Q: The target is the biotin carboxyl carrier protein of acetyl-CoA carboxylase from Paenibacillus.

Target sequence: MNASELKEIIQIVIQAPIEQFSLEYETVKLSISKRSLPVSSEENLPSESGYHSKPLMVPHHLERDTQVGTIAAEPESAAPIEIASPTVGIFYSSAEPGEDPLIRVGDSVTETTVVGIVEAMKLFNEIQAGINGVITEILIESGQLVQYDQPLFLVKPVGV

Starting binder: SSAELLRFIYEIFKKRLEQVDSIEDAYILQGQYYRLVKRIAASSEERREFYRKFRELMKEWKRRNQ

The two are predicted to dock like this:
Amino acid sequence: MNASELKEIIQIVIQAPIEQFSLEYETVKLSISKRSLPVSSEENLPSESGYHSKPLMVPHHLERDTQVGTIAAEPESAAPIEIASPTVGIFYSSAEPGEDPLIRVGDSVTETTVVGIVEAMKLFNEIQAGINGVITEILIESGQLVQYDQPLFLVKPVGV
Amino acid sequence: SSAELLRFIYEIFKKRLEQVDSIEDAYILQGQYYRLVKRIAASSEERREFYRKFRELMKEWKRRNQ
């Protein structure tokens, strides 16, 4: 977990209608309290310091066998790829009001296929698929405000 | 685990939607939380699951506020 992700989680928790929040995730312990109470030390910084009971480094390979017996199978199947918004604005699924959507689930697309339009300040930006594949999911609705880098579509790549 | 974190974030999104009165603000929250799912999920299956969960919350919000 990097600092940017942590910052966003903190912002979300601060704005949420909750009084206290505790999270243990990987090696991170996060505790947030939004209310000031006349209470002495409810919060401890427990545990992660003070494990210096073994100052000796033992570079020990605790492998049960010394041969490389791992199956080196890399996943290379057609995991869906996201088409994200290139800008903030209002998403439209068709080029003109009342027209059919440019793209439906199950449609084939190429790198240059226009899948939607994002309007910002009366400027219309066409969104190209950017990949050859098949649309598997549509994550947004026409008329919806979208943000920079927000996922809009899922595409299953083809030809690979 | 990423799933535990995402389930917690889902509950926060649900509660924040209860405090929102406009569709514009609801869409802003959805975009923020979609981007969190994108960054936190450990697999494409986990991303699809939580994108679906968040879409269902938006549908319910729209139904209540129509």

A: All structures and binding outcomes here are computed, not measured.

Q: The first round is Y27D+I28R, in the binder's second helix. What happens?

A: Neither original residue has a known partner, since the starting binder cannot be placed reliably on the target. Predicted binding is unchanged and the placement stays uncertain, so both mutations are dropped.

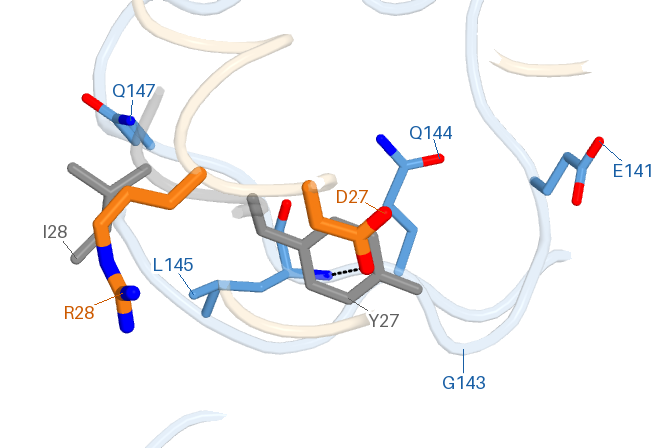
Y27D+I28R near target E141, Q144 and Q147, with old side chains gray, new ones orange and target residues blue. Here and below, any dashes link polar atoms that lie close in one sampled model; the text goes by what most predictions agree on, which may be fewer bonds.

Q: What about R35L, in the same helix?

A: R35 also has no known partner. Predicted binding is improved, making this the best design so far. The binder now docks, with L35 against target Q147, D149 and Q150. A compact, nonpolar side chain probably fits there better than a long, charged one.

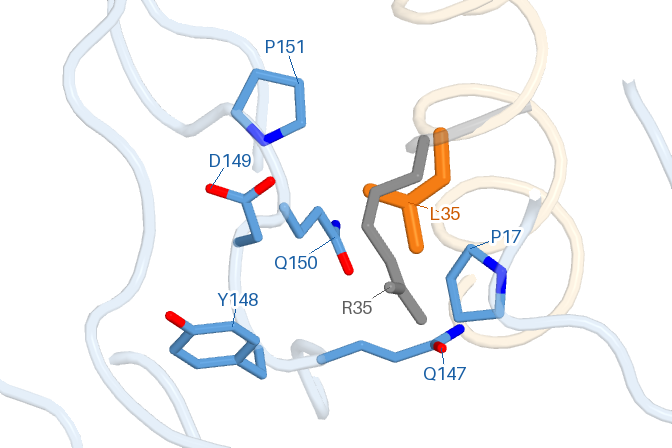
R35L with target Q147, D149 and Q150.

Q: Next is Y27S+K59R. Y27 lies against target I140, E141 and Q144, hydrogen-bonding to E141; K59, in the third helix, has no lasting partner.

A: This is expected to be a stronger binder, and both mutations stay. S27 hydrogen-bonds to target Q144 and touches L145, while R59 grazes target E141. Binder Q30 gains a hydrogen bond to target Q144, and binder I28's backbone gains one to target Q147. Serine may let the helix sit closer, though R59 could contribute too.

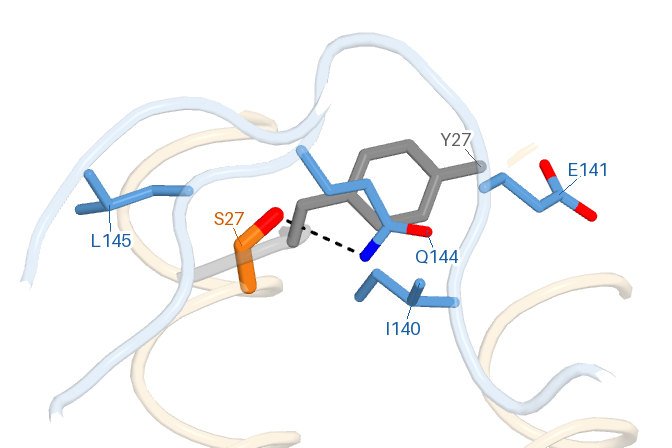
Y27S with target I140, E141, Q144 and L145.

Q: And I9S+K62N? Binder I9, in the first helix, touches the target's own I9, and K62 forms a salt bridge with target E141.

A: Predicted binding is sharply reduced, so the pair is discarded. The binder no longer docks convincingly. Losing either the hydrophobic contact or the charge pairing could explain it.

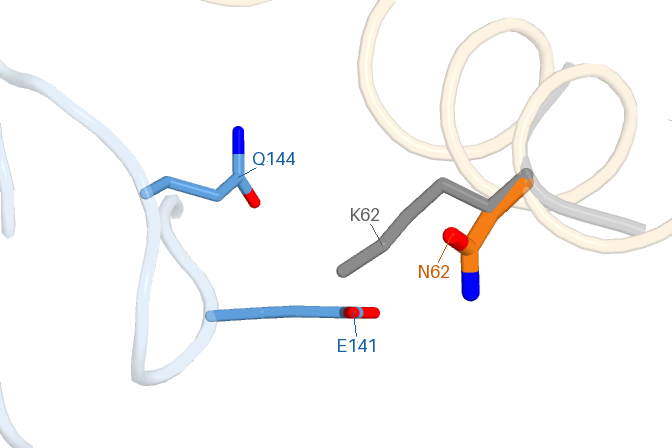
K62N overlaid on the earlier pose, with target E141 and Q144.

Q: K15F+K62D also replaces the lysine paired with target E141, plus one with no regular contact.

A: A weaker binder is expected, and neither is kept. F15 reaches target L23, E24 and Y25, but D62 has no partner, and binder S27 and Q30 lose their hydrogen bonds to target Q144. Binder R55 pairs with target E141 instead, which may repel the aspartate.

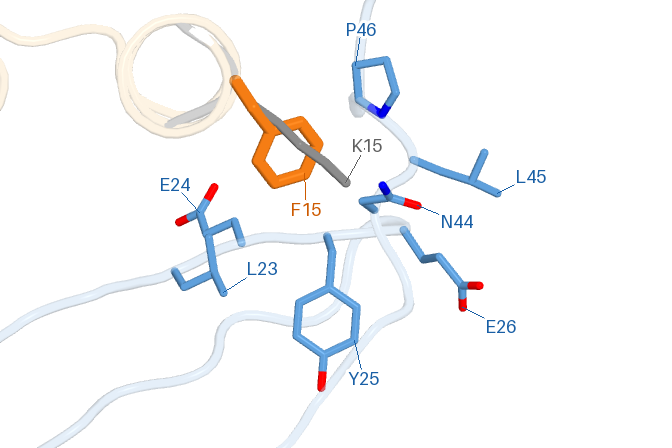
K15F with target L23, E24 and Y25, the old binder overlaid on the new pose.

Q: How does F8V+S27A fare? F8 rests on target M1, I9 and Y25; S27 bonds to target Q144 and touches L145.

A: Predicted binding is greatly reduced, and both are rejected. No dependable placement remains. Valine covers less surface and alanine lacks serine's hydroxyl; either might be responsible.

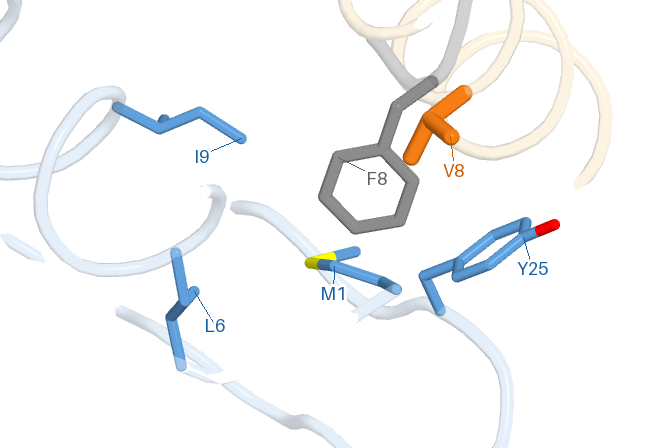
F8V with target M1, I9 and Y25.

Q: In the third helix comes R55L+E56R. R55 hydrogen-bonds to the backbone of target I138 and lies on L139; E56 has no stable contact.

A: Predicted binding is improved, and the pair carries forward. L55 keeps the contact with target L139, R56 has no partner, and binder R52 now meets target E137. A few other contacts go. Leucine plausibly suits its hydrophobic neighbor, while the glutamate-to-arginine swap may suit this acidic surface from a distance.

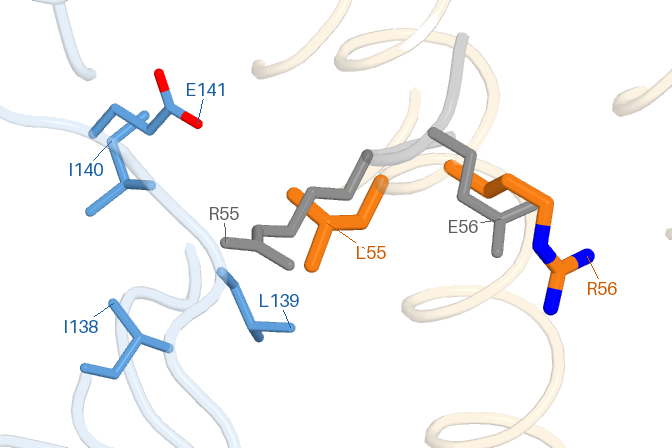
R55L+E56R with target I138, L139 and E141.

Q: What of S27Y+I28L? S27 bonds to target Q144, both residues touch target L145, and I28's backbone bonds to target Q147.

A: The expected result is a much weaker binder, so S27 and I28 remain. Y27 hydrogen-bonds to target E141 and L28 leans on target Q147, but both earlier hydrogen bonds and the L145 contacts disappear. Together with the third round, this suggests position 27 prefers a small side chain, although neither round isolates it.

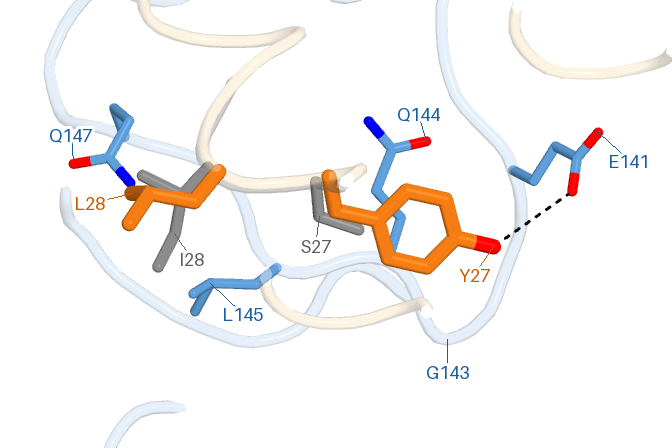
S27Y+I28L with target E141, Q144, L145 and Q147.

Q: Then Y33F+L35R, where Y33 skims target L23 and L35 sits against target Q147.

A: Predicted binding is strongly reduced; neither survives. The binder shifts, F33 meets target I12, and R35 only brushes target Q147. Undoing the helpful R35L is the likely cause, though Y33F may share the blame.

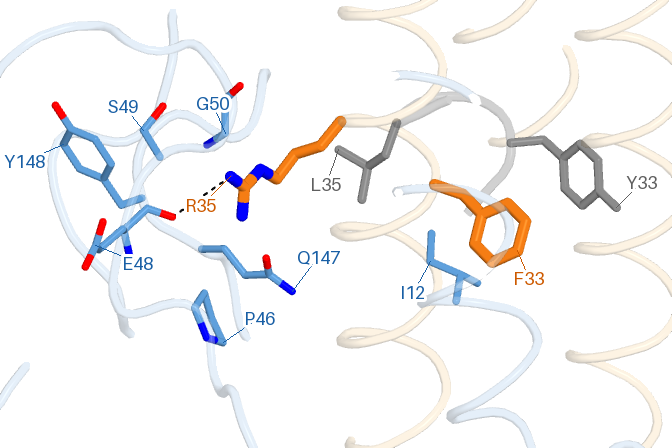
Y33F+L35R with target I12 and Q147.

Q: Consider K15R+R48T. K15 has no persistent partner, while R48 lies across target P80 and L154.

A: The pair gives improved predicted binding and joins the best design so far. The binder repositions, T48 keeps only target L154, and R15 stays free. A short, uncharged residue may suit that nonpolar patch, but the contacts do not settle it.

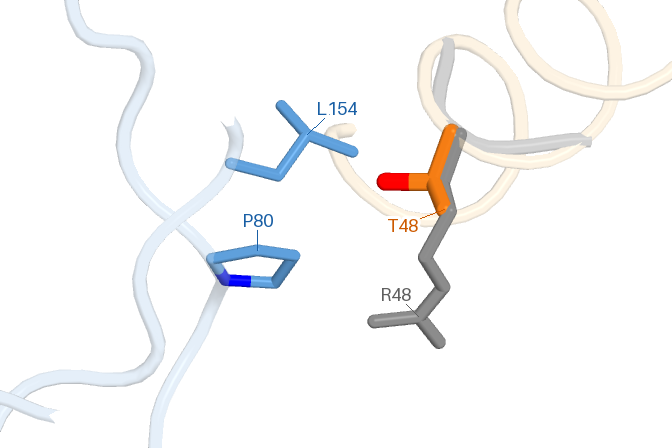
R48T with target P80 and L154, the old binder overlaid on the new pose.

Q: What does G31M+R47L do? G31 lightly touches target Q147 and Q150, and R47 forms a salt bridge with target E82.

A: It is expected to be a far weaker binder and is set aside. Its placement becomes unreliable. Methionine may crowd the space glycine leaves, and leucine cannot pair with glutamate.

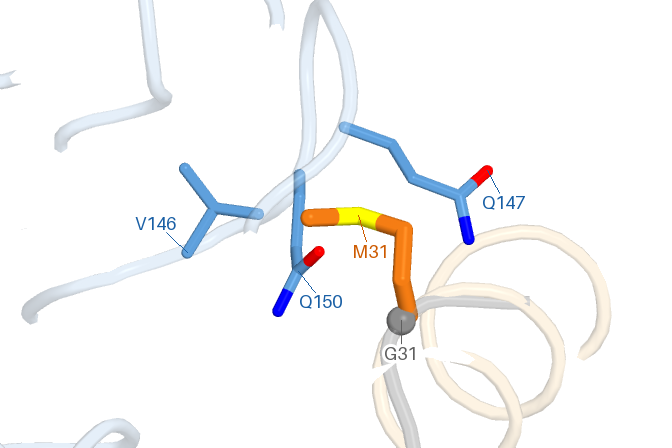
G31M overlaid on the earlier pose, with target Q147 and Q150.

Q: Now K38R+F54G. K38 forms salt bridges with target E82 and D149 and bonds to D149's backbone; F54 has no consistent target contact.

A: A stronger binder is expected, so both are adopted. R38 keeps those polar interactions, and G54 has no partner. The binder shifts, bringing S27 against target L145 but costing Q30 a hydrogen bond to target L139's backbone. Arginine's broad charged tip may span two acids better, though removing the phenylalanine could also matter.

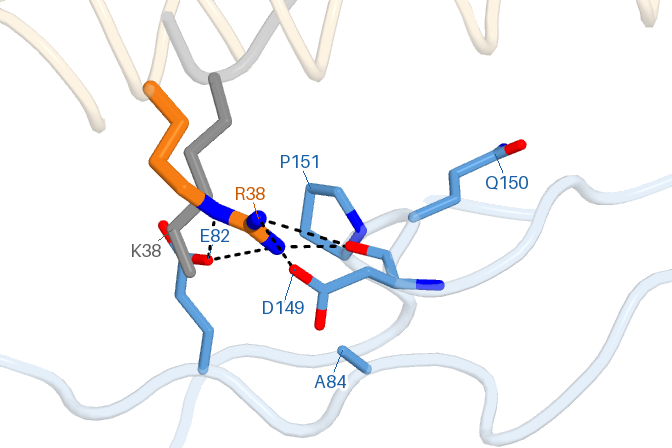
K38R with target E82 and D149.

Q: And E11A alone, at a first-helix position with no regular partner?

A: Predicted binding is unchanged, so E11 stays. A11 also makes no contact, which probably explains the indifference, although binder Q30 regains its bond to target L139.

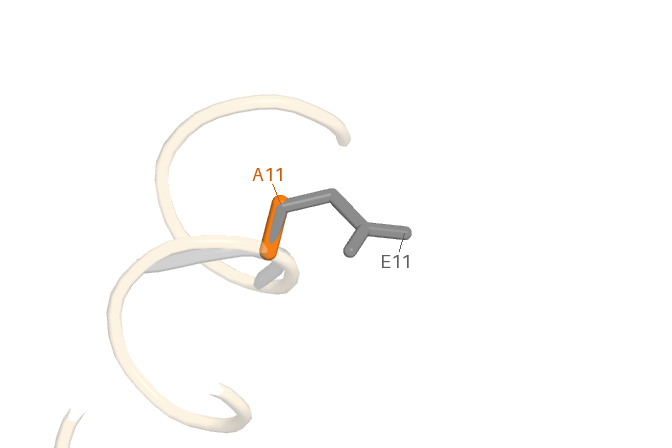
E11A, with no target residue near enough to draw.

Q: What about E11A+L36A? E11 is unpartnered, and L36 just reaches target I12.

A: Again predicted binding is about the same, and neither is taken up. The binder moves and A36 grazes target I14, suggesting this contact is peripheral.

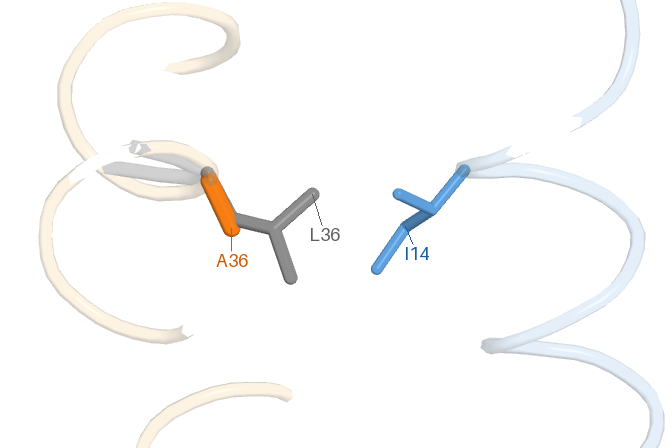
L36A with target I14, the old binder overlaid on the new pose.

Q: In K14R+I23L, K14 has no lasting contact and I23 rests on target Q144.

A: These leave predicted binding unchanged and are not retained. R14 stays free, while L23 brushes target G143 and Q144. Both swaps probably preserve enough of the original chemistry.

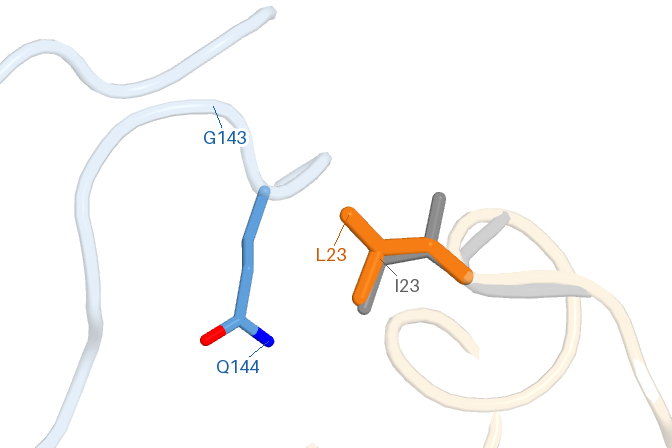
I23L with target G143 and Q144, the old binder overlaid on the new pose.

Q: How about F8L+Q19R? F8 now only skims target I9, and Q19 has no partner.

A: Predicted binding holds level, so the best design so far stands. L8 contacts target M1, E5, I9 and Y25, and R19 forms a salt bridge with target E24. Extra contacts near the target's N-terminus apparently add little.

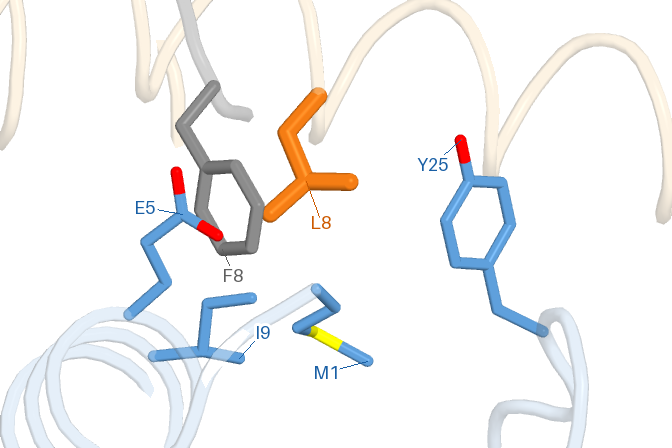
F8L with target M1, E5, I9 and Y25.

Q: And F8L by itself, replacing that light touch on target I9?

A: Predicted binding is unchanged, and F8 is kept. The binder shifts and L8 meets target I12 instead. Such variable partners suggest a loosely defined contact.

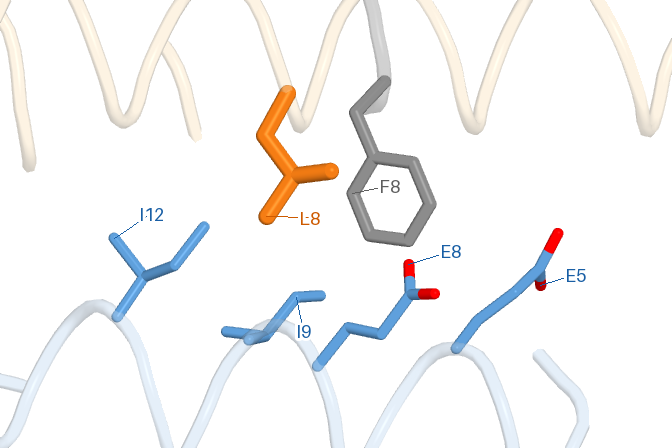
F8L with target I9 and I12.

Q: What happens with L5Y+G31A? L5 has no stable target contact, and G31 sits just within reach of target Q147 and Q150.

A: Predicted binding is heavily reduced, and both are dropped. Y5 finds no partner, while A31 presses on target Q147 and Q150. The binder shifts, and I28 loses its backbone bond to target Q147. Even a methyl group may be too much here, consistent with G31M, though neither was tried alone.

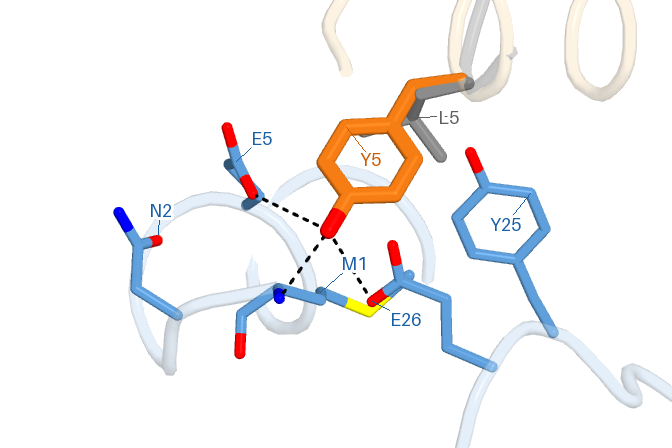
L5Y near target M1, E5 and Y25, the old binder overlaid on the new pose.

Q: Which design is best overall?

A: The one from the K38R+F54G round, carrying K15R+Y27S+R35L+K38R+R48T+F54G+R55L+E56R+K59R. It docks confidently and is expected to be a much stronger binder than the start.

Final sequence: SSAELLRFIYEIFKRRLEQVDSIEDASILQGQYYLLVRRIAASSEERTEFYRKGLRLMREWKRRNQ

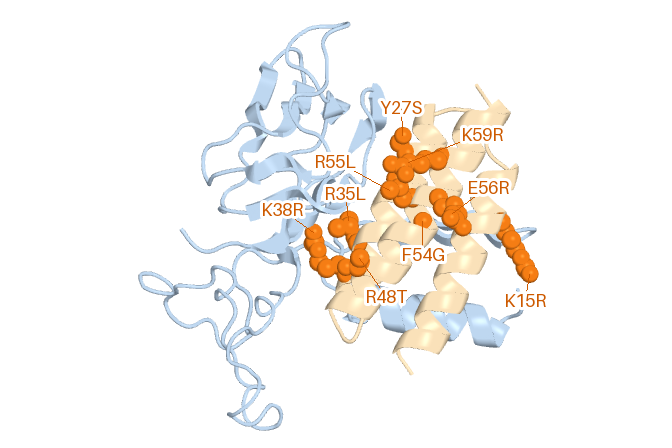
The final complex, target pale blue and binder pale orange, with mutated side chains as orange spheres.

Q: What does this target want from a binder?

A: The predictions favor an interface carried by the second and third helices, with positive side chains facing the target's acids. Binder R38 pairs with target E82 and D149, R47 with target E82, R52 with target E137, and R59 and K62 with target E141.

They also favor aromatic or compact, uncharged residues on the hydrophobic patch: binder Y34, T48, Y51 and L55 together cover target L139, P151 and L154, with both tyrosines adding hydrogen bonds. Nearby, small polar S27 and Q30 bond to target Q144, while binder I28 rests on target L145 and its backbone bonds to target Q147.

The predictions argue against arginine at binder position 35, although L35 is not among the final contacts. More tentatively, since these mutations came in pairs, they disfavor bulk at 27, anything beyond glycine at 31, and losing the positive charge at 47 or 62.